Engineer: How does a small helical protein grip a surface where leucines and a cysteine lie among acidic side chains and loop backbone? The target is the DUF1826 domain-containing protein from Balneatrix alpica.

Target sequence: MRVADAWALSPLPALSQSLSPELSVCTDILKDEVNLVLWQRRLTPEVADFAARLAEDGDGHWLLTLAVREEDEQVELADWLSHASHWPGYQAFIDDVAELCSLYACLLGAKTLGLRLRSLDHAQCPRWHVDQVSVRLVCAYHGPGPQWVPARQARTLSAPNQQPVEVRQAGCGEVAWLKGERWLTQAGADYQGQGIVHRSPPLAQGQRRLLLTLDWLE

Starting minibinder, 89 residues: MEEILEKLEELRRLVHDEEYNDLDELIAILRELMREFIDRAGLDDDFQEVFFDRLSSLDDKRKRESLKRIIRFLMFMVRYEERERERER

Modelled complex:
């Protein structure tokens, strides 16, 4: 290794992933060494049943840009998904999504969110990748959550025939925070090479998925 | 839990008041409120370090912005824990 190459290969920080059923684990996403957080919550039956019905109702893609109210970190979801507003669990589902929006906003200080909800019956993004965003929140309200690999193993996945030795997966209803390459560390450094490598899991025949994604727009 | 939220609302008003500059006092009060909440909720206190570990070393502008976020997140946690207790029977 040349001396100039040693500069380019300066050691990256040891990266870790934080998993817990406790809401407080979400604060770990503020640590630069943590590139994934998984809040291992369970959905109430009411929310889960609504989500299952919405996923089975057909394909859907709902995209919103939401302004976060400065005084209380709330977002407005009035009239969203109004075609399902008569279904049992509608308000519980809307309240749960709004709560995730508030959590995302208050923890990161976001003023504007991108919200995407997708109902699908096939693999959406099956290739291992790192997002080109600062941090994305993902929750599968129905079906499997995202899969990821530990950072060290992920760096060795460049070969076409290489398979990861360890693949981790979020369960249904669990909330995943996924750091991407545009995260800025507390020292102001970029996060290149440190974002979490992940993918959408493949879906079995007949399996459907309802996936929420939150992005930090401002 | 209502008492904690009332105190947090007072801290929120102070941190938004640009004429109020004793930010180290706000840090101390917020730290004690967070400890009180953690004790009442029966939570591990390990997560406190995320918020306070570097806070005192920041300049006043960054310190104030961090305090705003910490206060809002703690209010979120308090409200969440109260709702979860109401759901448990």
């Amino acid at each position: 290794m040349r001396v100039a190459d040693a500069w380019a290969l300066s050691p990256l920080p040891a990266l870790s992933q934080s998993l817990s059923p406790e809401l407080s684990v979400c604060t770990d996403i503020l640590k630069d060494e943590v590139n994934l957080v998984l809040w291992q919550r369970r959905l109430t039956p009411e929310v889960a049943d609504f989500a299952a019905r919405l996923a089975e109702d057909g394909d859907g893609h709902w995209l919103l840009t939401l302004a976060v109210r400065e005084e209380d970190e709330q977002v407005e979801l009035a009239d969203w998904l109004s075609h399902a507003s008569h279904w049992p669990g509608y308000q519980a589902f809307i309240d749960d999504v709004a709560e995730l929006c508030s959590l995302y906003a208050c923890l990161l200080g976001a003023k504007t969110l991108g919200l995407r909800l997708r109902s699908l019956d096939h693999a959406q993004c099956p290739r291992w990748h790192v997002d080109q965003v600062s941090v994305r929140l993902v929750c599968a309200y129905h079906g499997p959550g995202p899969q990821w690999v530990p950072a060290r193993q992920a760096r060795t996945l460049s070969a076409p025939n290489q398979q990861p030795v360890e693949v981790r997966q979020a369960g249904c209803g669990e909330v995943a925070w996924l750091k991407g390459e545009r995260w800025l560390t507390q020292a102001g450094a970029d996060y290149q090479g440190q974002g979490i490598v992940h993918r959408s899991p493949p879906l079995a025949q007949g399996q459907r998925r309802l996936l929420l994604t939150l992005d930090w727009l401002e | 839990m209502e008492e904690i939220l009332e105190k947090l609302e007072e801290l929120r008003r102070l941190v938004h008041d640009e004429e109020y500059n004793d930010l180290d006092e706000l840090i101390a009060i917020l730290r004690e409120l967070m400890r009180e909440f953690i004790d009442r909720a029966g939570l591990d206190d390990d997560f406190q370090e995320v918020f306070f570990d570097r806070l005192s070393s920041l300049d006043d502008k960054r310190k104030r912005e961090s305090l705003k976020r910490i206060i809002r997140f703690l209010m979120f946690m308090v409200r969440y824990e109260e709702r979860e207790r109401e759901r448990e029977r």

Analyst: It has to cover the nonpolar groups while giving the polar ones partners, and it starts with helices 3 and 4 facing the site. All structures and outcomes here are computed predictions, not laboratory measurements.

Engineer: What does F47H do in helix 3?

Analyst: It is expected to hurt. Histidine keeps the contact with target S24 and adds hydrogen bonds to it, but these apparently do not make up for losing the more hydrophobic ring.

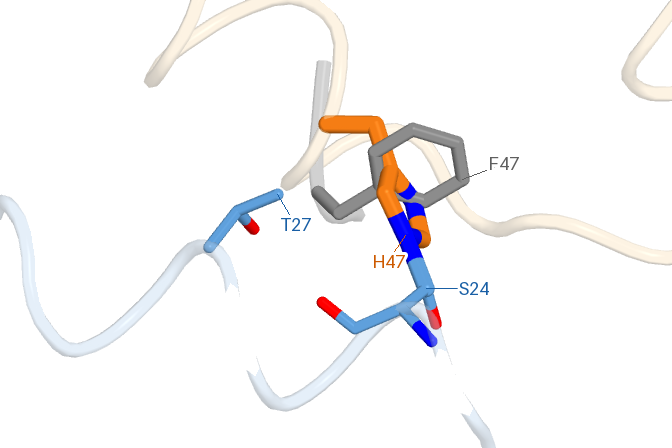
F47H beside target S24 and T27, with the old side chain gray, the new one orange and target residues blue. Here and below, any dashes link polar atoms that lie close in one sampled model; some don't hold up in repeat predictions, and the text doesn't count them.

Engineer: And V50S, a turn along?

Analyst: That is predicted to be tolerated, with no gain. Packing against target K31 becomes a hydrogen bond to it, seemingly an even trade, so valine stays.

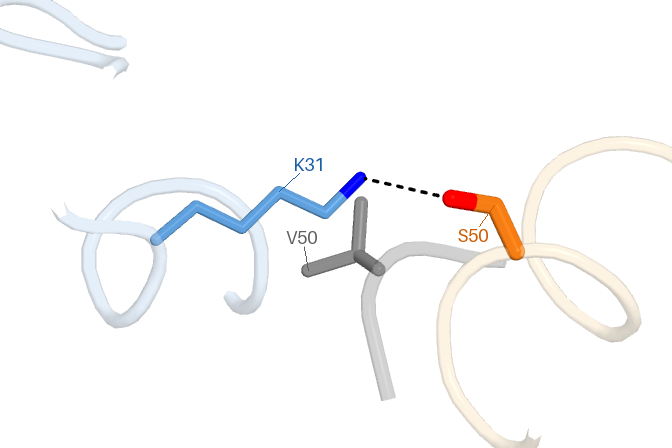
V50S near target K31, with the old binder laid onto the new pose.

Engineer: What about F73K in helix 4?

Analyst: The design is far less likely to bind, by the model. Phenylalanine lies against target T27, L103, C106 and L107, whereas the lysine variant cannot be placed reliably. A charge is probably costly on this largely nonpolar patch.

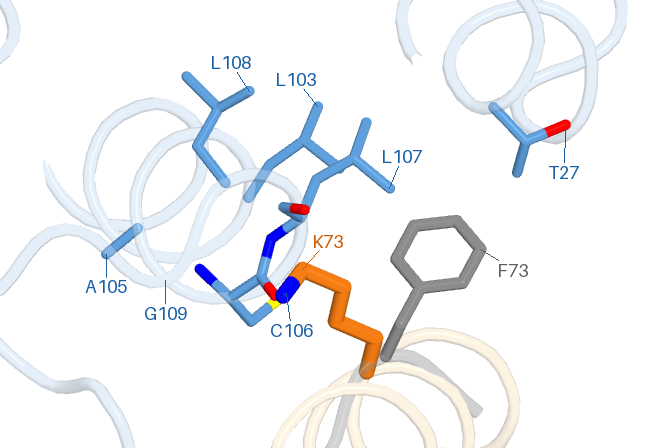
F73K laid onto the earlier pose, among target T27, L103, C106 and L107.

Engineer: How does F51M fare?

Analyst: It is predicted to be neutral and is not kept. Methionine preserves this helix 3 contact with target T27, suggesting that a long, flexible hydrophobic chain can stand in for the ring.

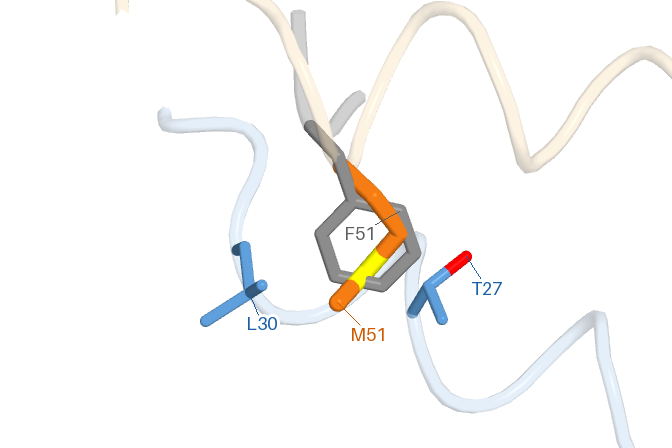
F51M beside target T27 and L30.

Engineer: Suppose D46N and F73T come together?

Analyst: The pair is predicted to be advantageous and becomes the running best. Threonine gives up much of phenylalanine's packing but still touches target C106 and hydrogen-bonds to its backbone. In helix 3, N46 grazes target K31, where aspartate has no steady contact. Binder F47 also reaches target T27, and F51 reaches target L30 and L107. The smaller residue may let helix 3 settle closer, though neither substitution can take the credit alone.

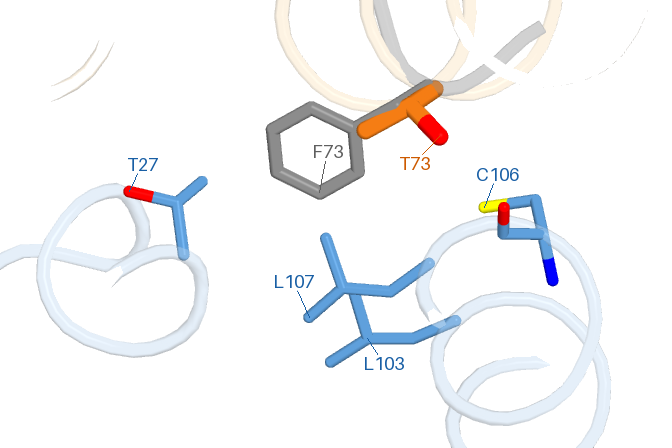
F73T among target T27, L103, C106 and L107.

Engineer: On that background, what does R87S do?

Analyst: It is expected to make little difference, and arginine stays. Near the end of helix 4, R87 only brushes target T44, so serine has little to lose by making no steady contact.

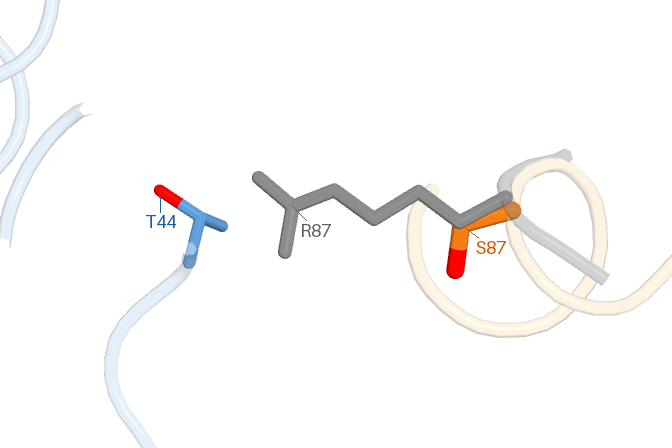
R87S near target T44.

Engineer: And R83L with R87V?

Analyst: Together they are predicted to be severely damaging. Binder R83 loses its salt bridge to target E99, and neither new side chain engages the target. The bridge is the likelier cause, since serine is tolerated at 87, but valine's own effect is not isolated.

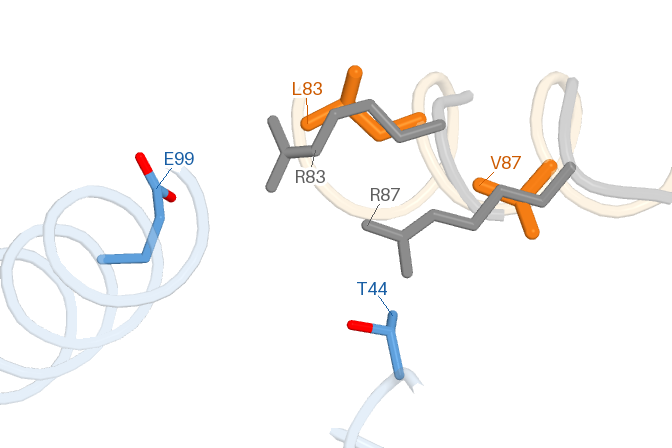
R83L and R87V with target E99 and T44.

Engineer: What happens with F76H and Y80W in helix 4?

Analyst: The design is about as likely to bind as the running best, by the model, and is not adopted. Histidine hydrogen-bonds to target S102 but loses target L23 and C106. Tryptophan keeps target L23 and W39 and adds R41. Binder T73 also lets go of target C106, so gains and losses may cancel.

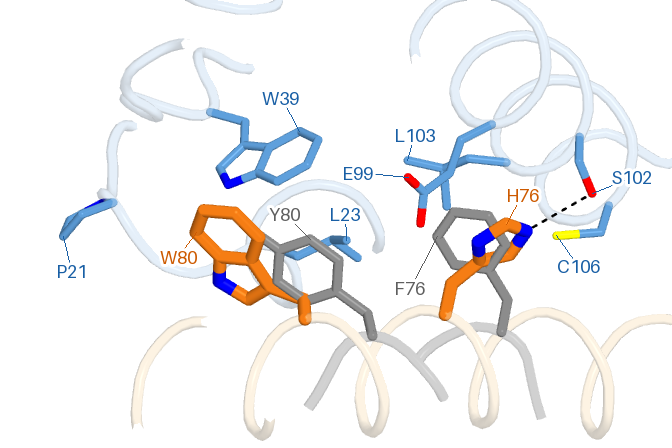
F76H and Y80W among target L23, W39, E99, S102 and L103.

Engineer: What about F76I alone?

Analyst: This is expected to help, and it is carried forward. Isoleucine holds target E99, S102 and L103 while releasing L23 and C106. Meanwhile H16, in binder helix 1, gains hydrogen bonds to target E73 and the backbone of E71. A compact hydrophobic residue may allow a better fit against that acidic loop.

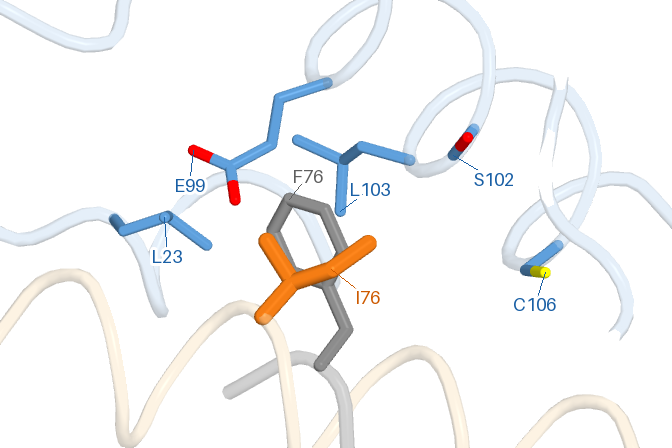
F76I among target L23, E99, S102, L103 and C106.

Engineer: Then how does H16F do?

Analyst: It is expected to hurt badly. Phenylalanine still rests against target E71 but cannot form histidine's hydrogen bonds, which suggests that the loop needs a polar partner here.

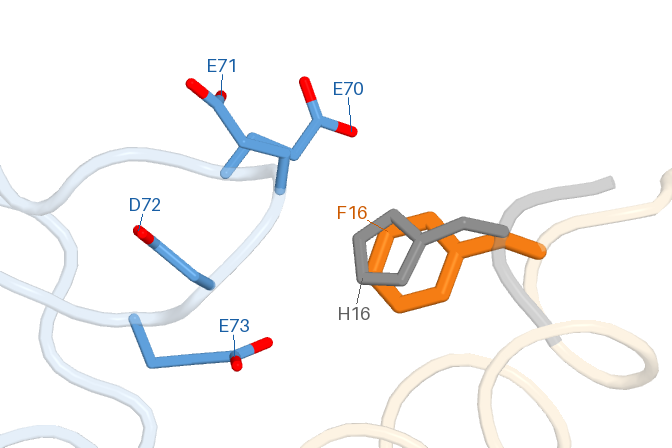
H16F beside target E70, E71, D72 and E73.

Engineer: And V50D combined with R69S?

Analyst: Binding becomes far less likely, by the model, and no dependable arrangement emerges. In the running best, V50 touches target L30, while R69 in helix 4 lies against target C106 and G109 and hydrogen-bonds to the C106 backbone. Either a charge beside leucine or the loss of arginine's reach could be responsible.

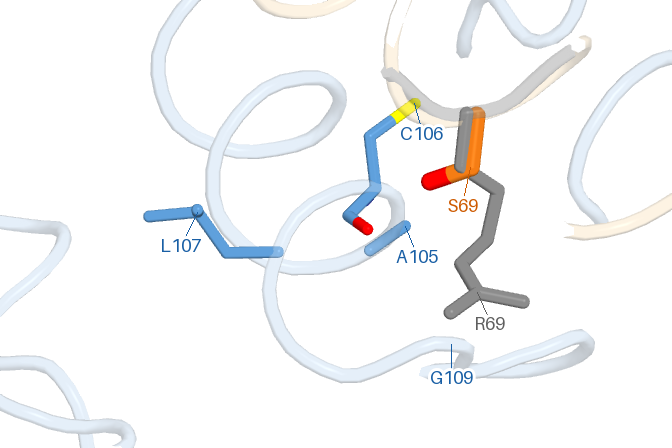
R69S laid onto the earlier pose, near target A105, C106, L107 and G109.

Engineer: What of F47H with Y80V?

Analyst: This combination is predicted to be strongly damaging, leaving the binder's placement uncertain. It replaces the rings that cover target S24 and T27 from position 47, and target L23 and W39 from position 80. F47H is unfavorable alone in the starting design, so valine's share is unclear.

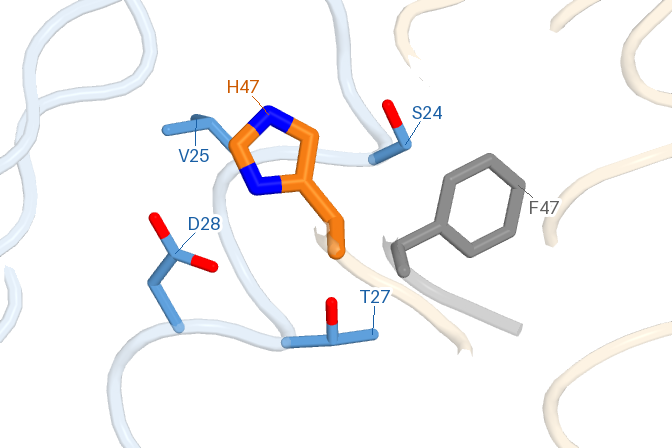
F47H near target S24, V25, T27 and D28.

Engineer: How about F51I?

Analyst: It is expected to hurt greatly. Phenylalanine touches target T27, but isoleucine makes no steady contact. Given methionine's earlier tolerance, reach and shape appear to matter as well as hydrophobicity.

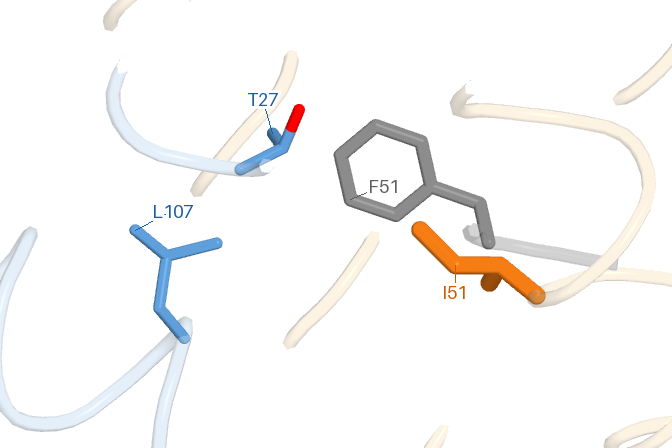
F51I with target T27 and L107.

Engineer: What does E81D do in helix 4?

Analyst: The substitution is predicted to be damaging. Binder E81 sits near the like-charged target E22, and the shorter aspartate withdraws from it. That ought to ease repulsion, so the local contacts do not explain the result.

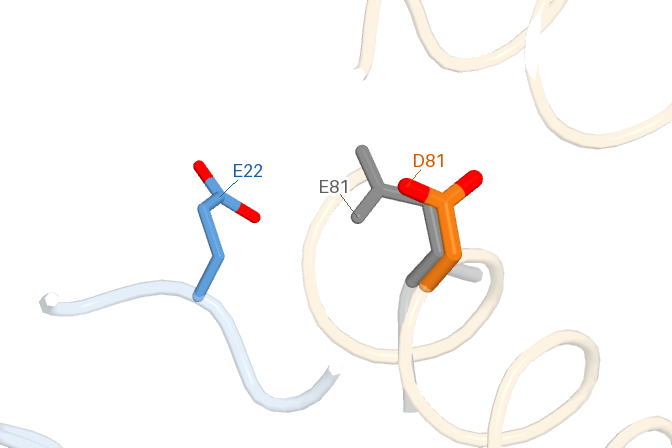
E81D near target E22.

Engineer: And F51H?

Analyst: That design is much less likely to bind, by the model. Histidine still touches target T27, but hydrogen bonds from binder H16 to target E73 and from binder R69 to the target C106 backbone disappear. A polar ring seems a poor replacement for a long nonpolar side chain.

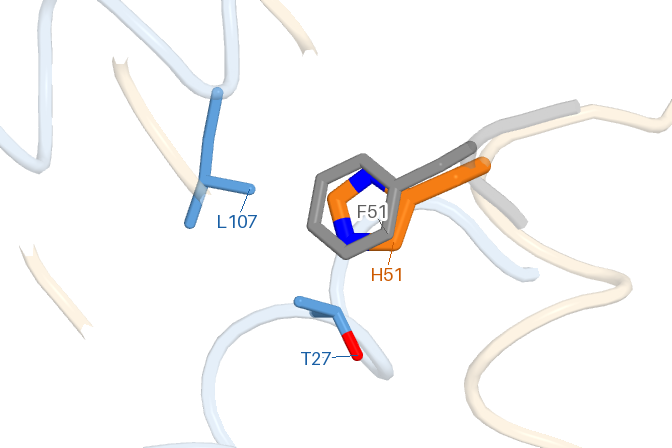
F51H with target T27 and L107.

Engineer: What about E81L?

Analyst: It is expected to hurt. Leucine removes the charge near target E22 and makes no steady contact, while binder L43 shifts from target E22 to S24. As with aspartate, the contacts offer no clear reason.

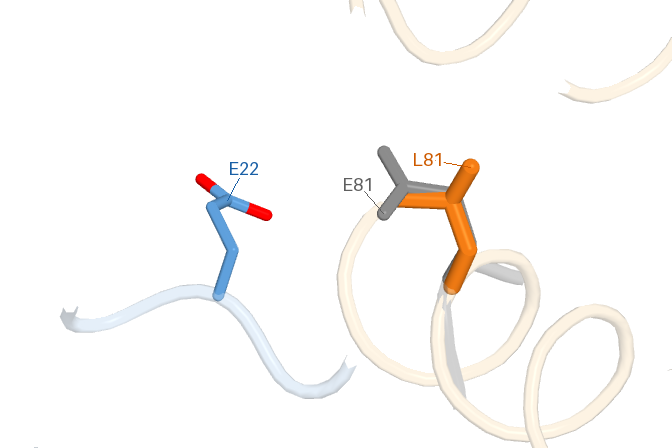
E81L near target E22.

Engineer: How does F52M in helix 3 fare?

Analyst: It is predicted to be advantageous and becomes the running best. Neither side chain steadily touches the target, yet binder N46 gains hydrogen bonds to target D28 and K31, and binder R54 bonds to the backbone of target L107. Binder R69 loses its bond to target C106. The benefit is presumably indirect, perhaps through repacking that shifts helix 3.

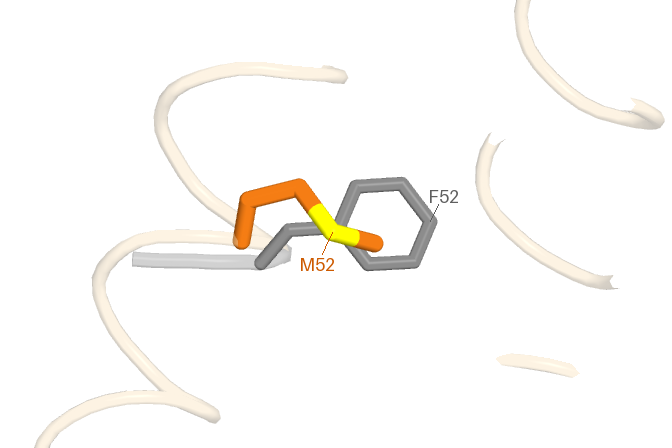
F52M, with no target residue close enough to be drawn.

Engineer: Which design comes out best overall?

Analyst: The one carrying D46N, F52M, F73T and F76I. By the model, it is far more likely to bind than the start, and its interface is predicted with confidence.

Its sequence: MEEILEKLEELRRLVHDEEYNDLDELIAILRELMREFIDRAGLDDNFQEVFMDRLSSLDDKRKRESLKRIIRTLMIMVRYEERERERER

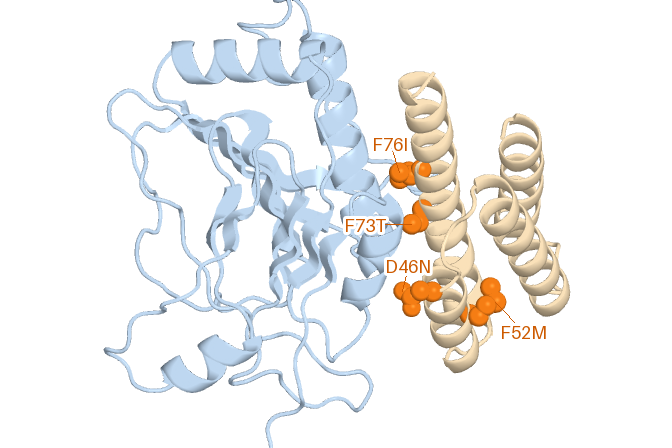
The final complex, with the target pale blue, the binder pale orange and side chains that differ from the start as orange spheres.

Engineer: So what does this target want from a binder?

Analyst: The predictions favor a nonpolar center of the right shape. In helix 3, that means F47 against target S24 and T27, and a long hydrophobic residue at 51 against target T27 and L107. In helix 4, it means compact I76 on target L103 and an aromatic residue at 80 on target L23 and W39. Threonine at 73 is favored together with N46, as is methionine at 52, away from direct contact.

Around that center, they favor polar partners: H16 for target E71 and E73, N46 for target D28 and K31, R69 for the backbone near target C106, and R83 for target E99. The evidence for positions 46, 69, 80 and 83 comes from paired substitutions. The predictions argue against lysine at 73, histidine at 47 or 51, isoleucine at 51, phenylalanine at 16, and exchanging E81 for aspartate or leucine.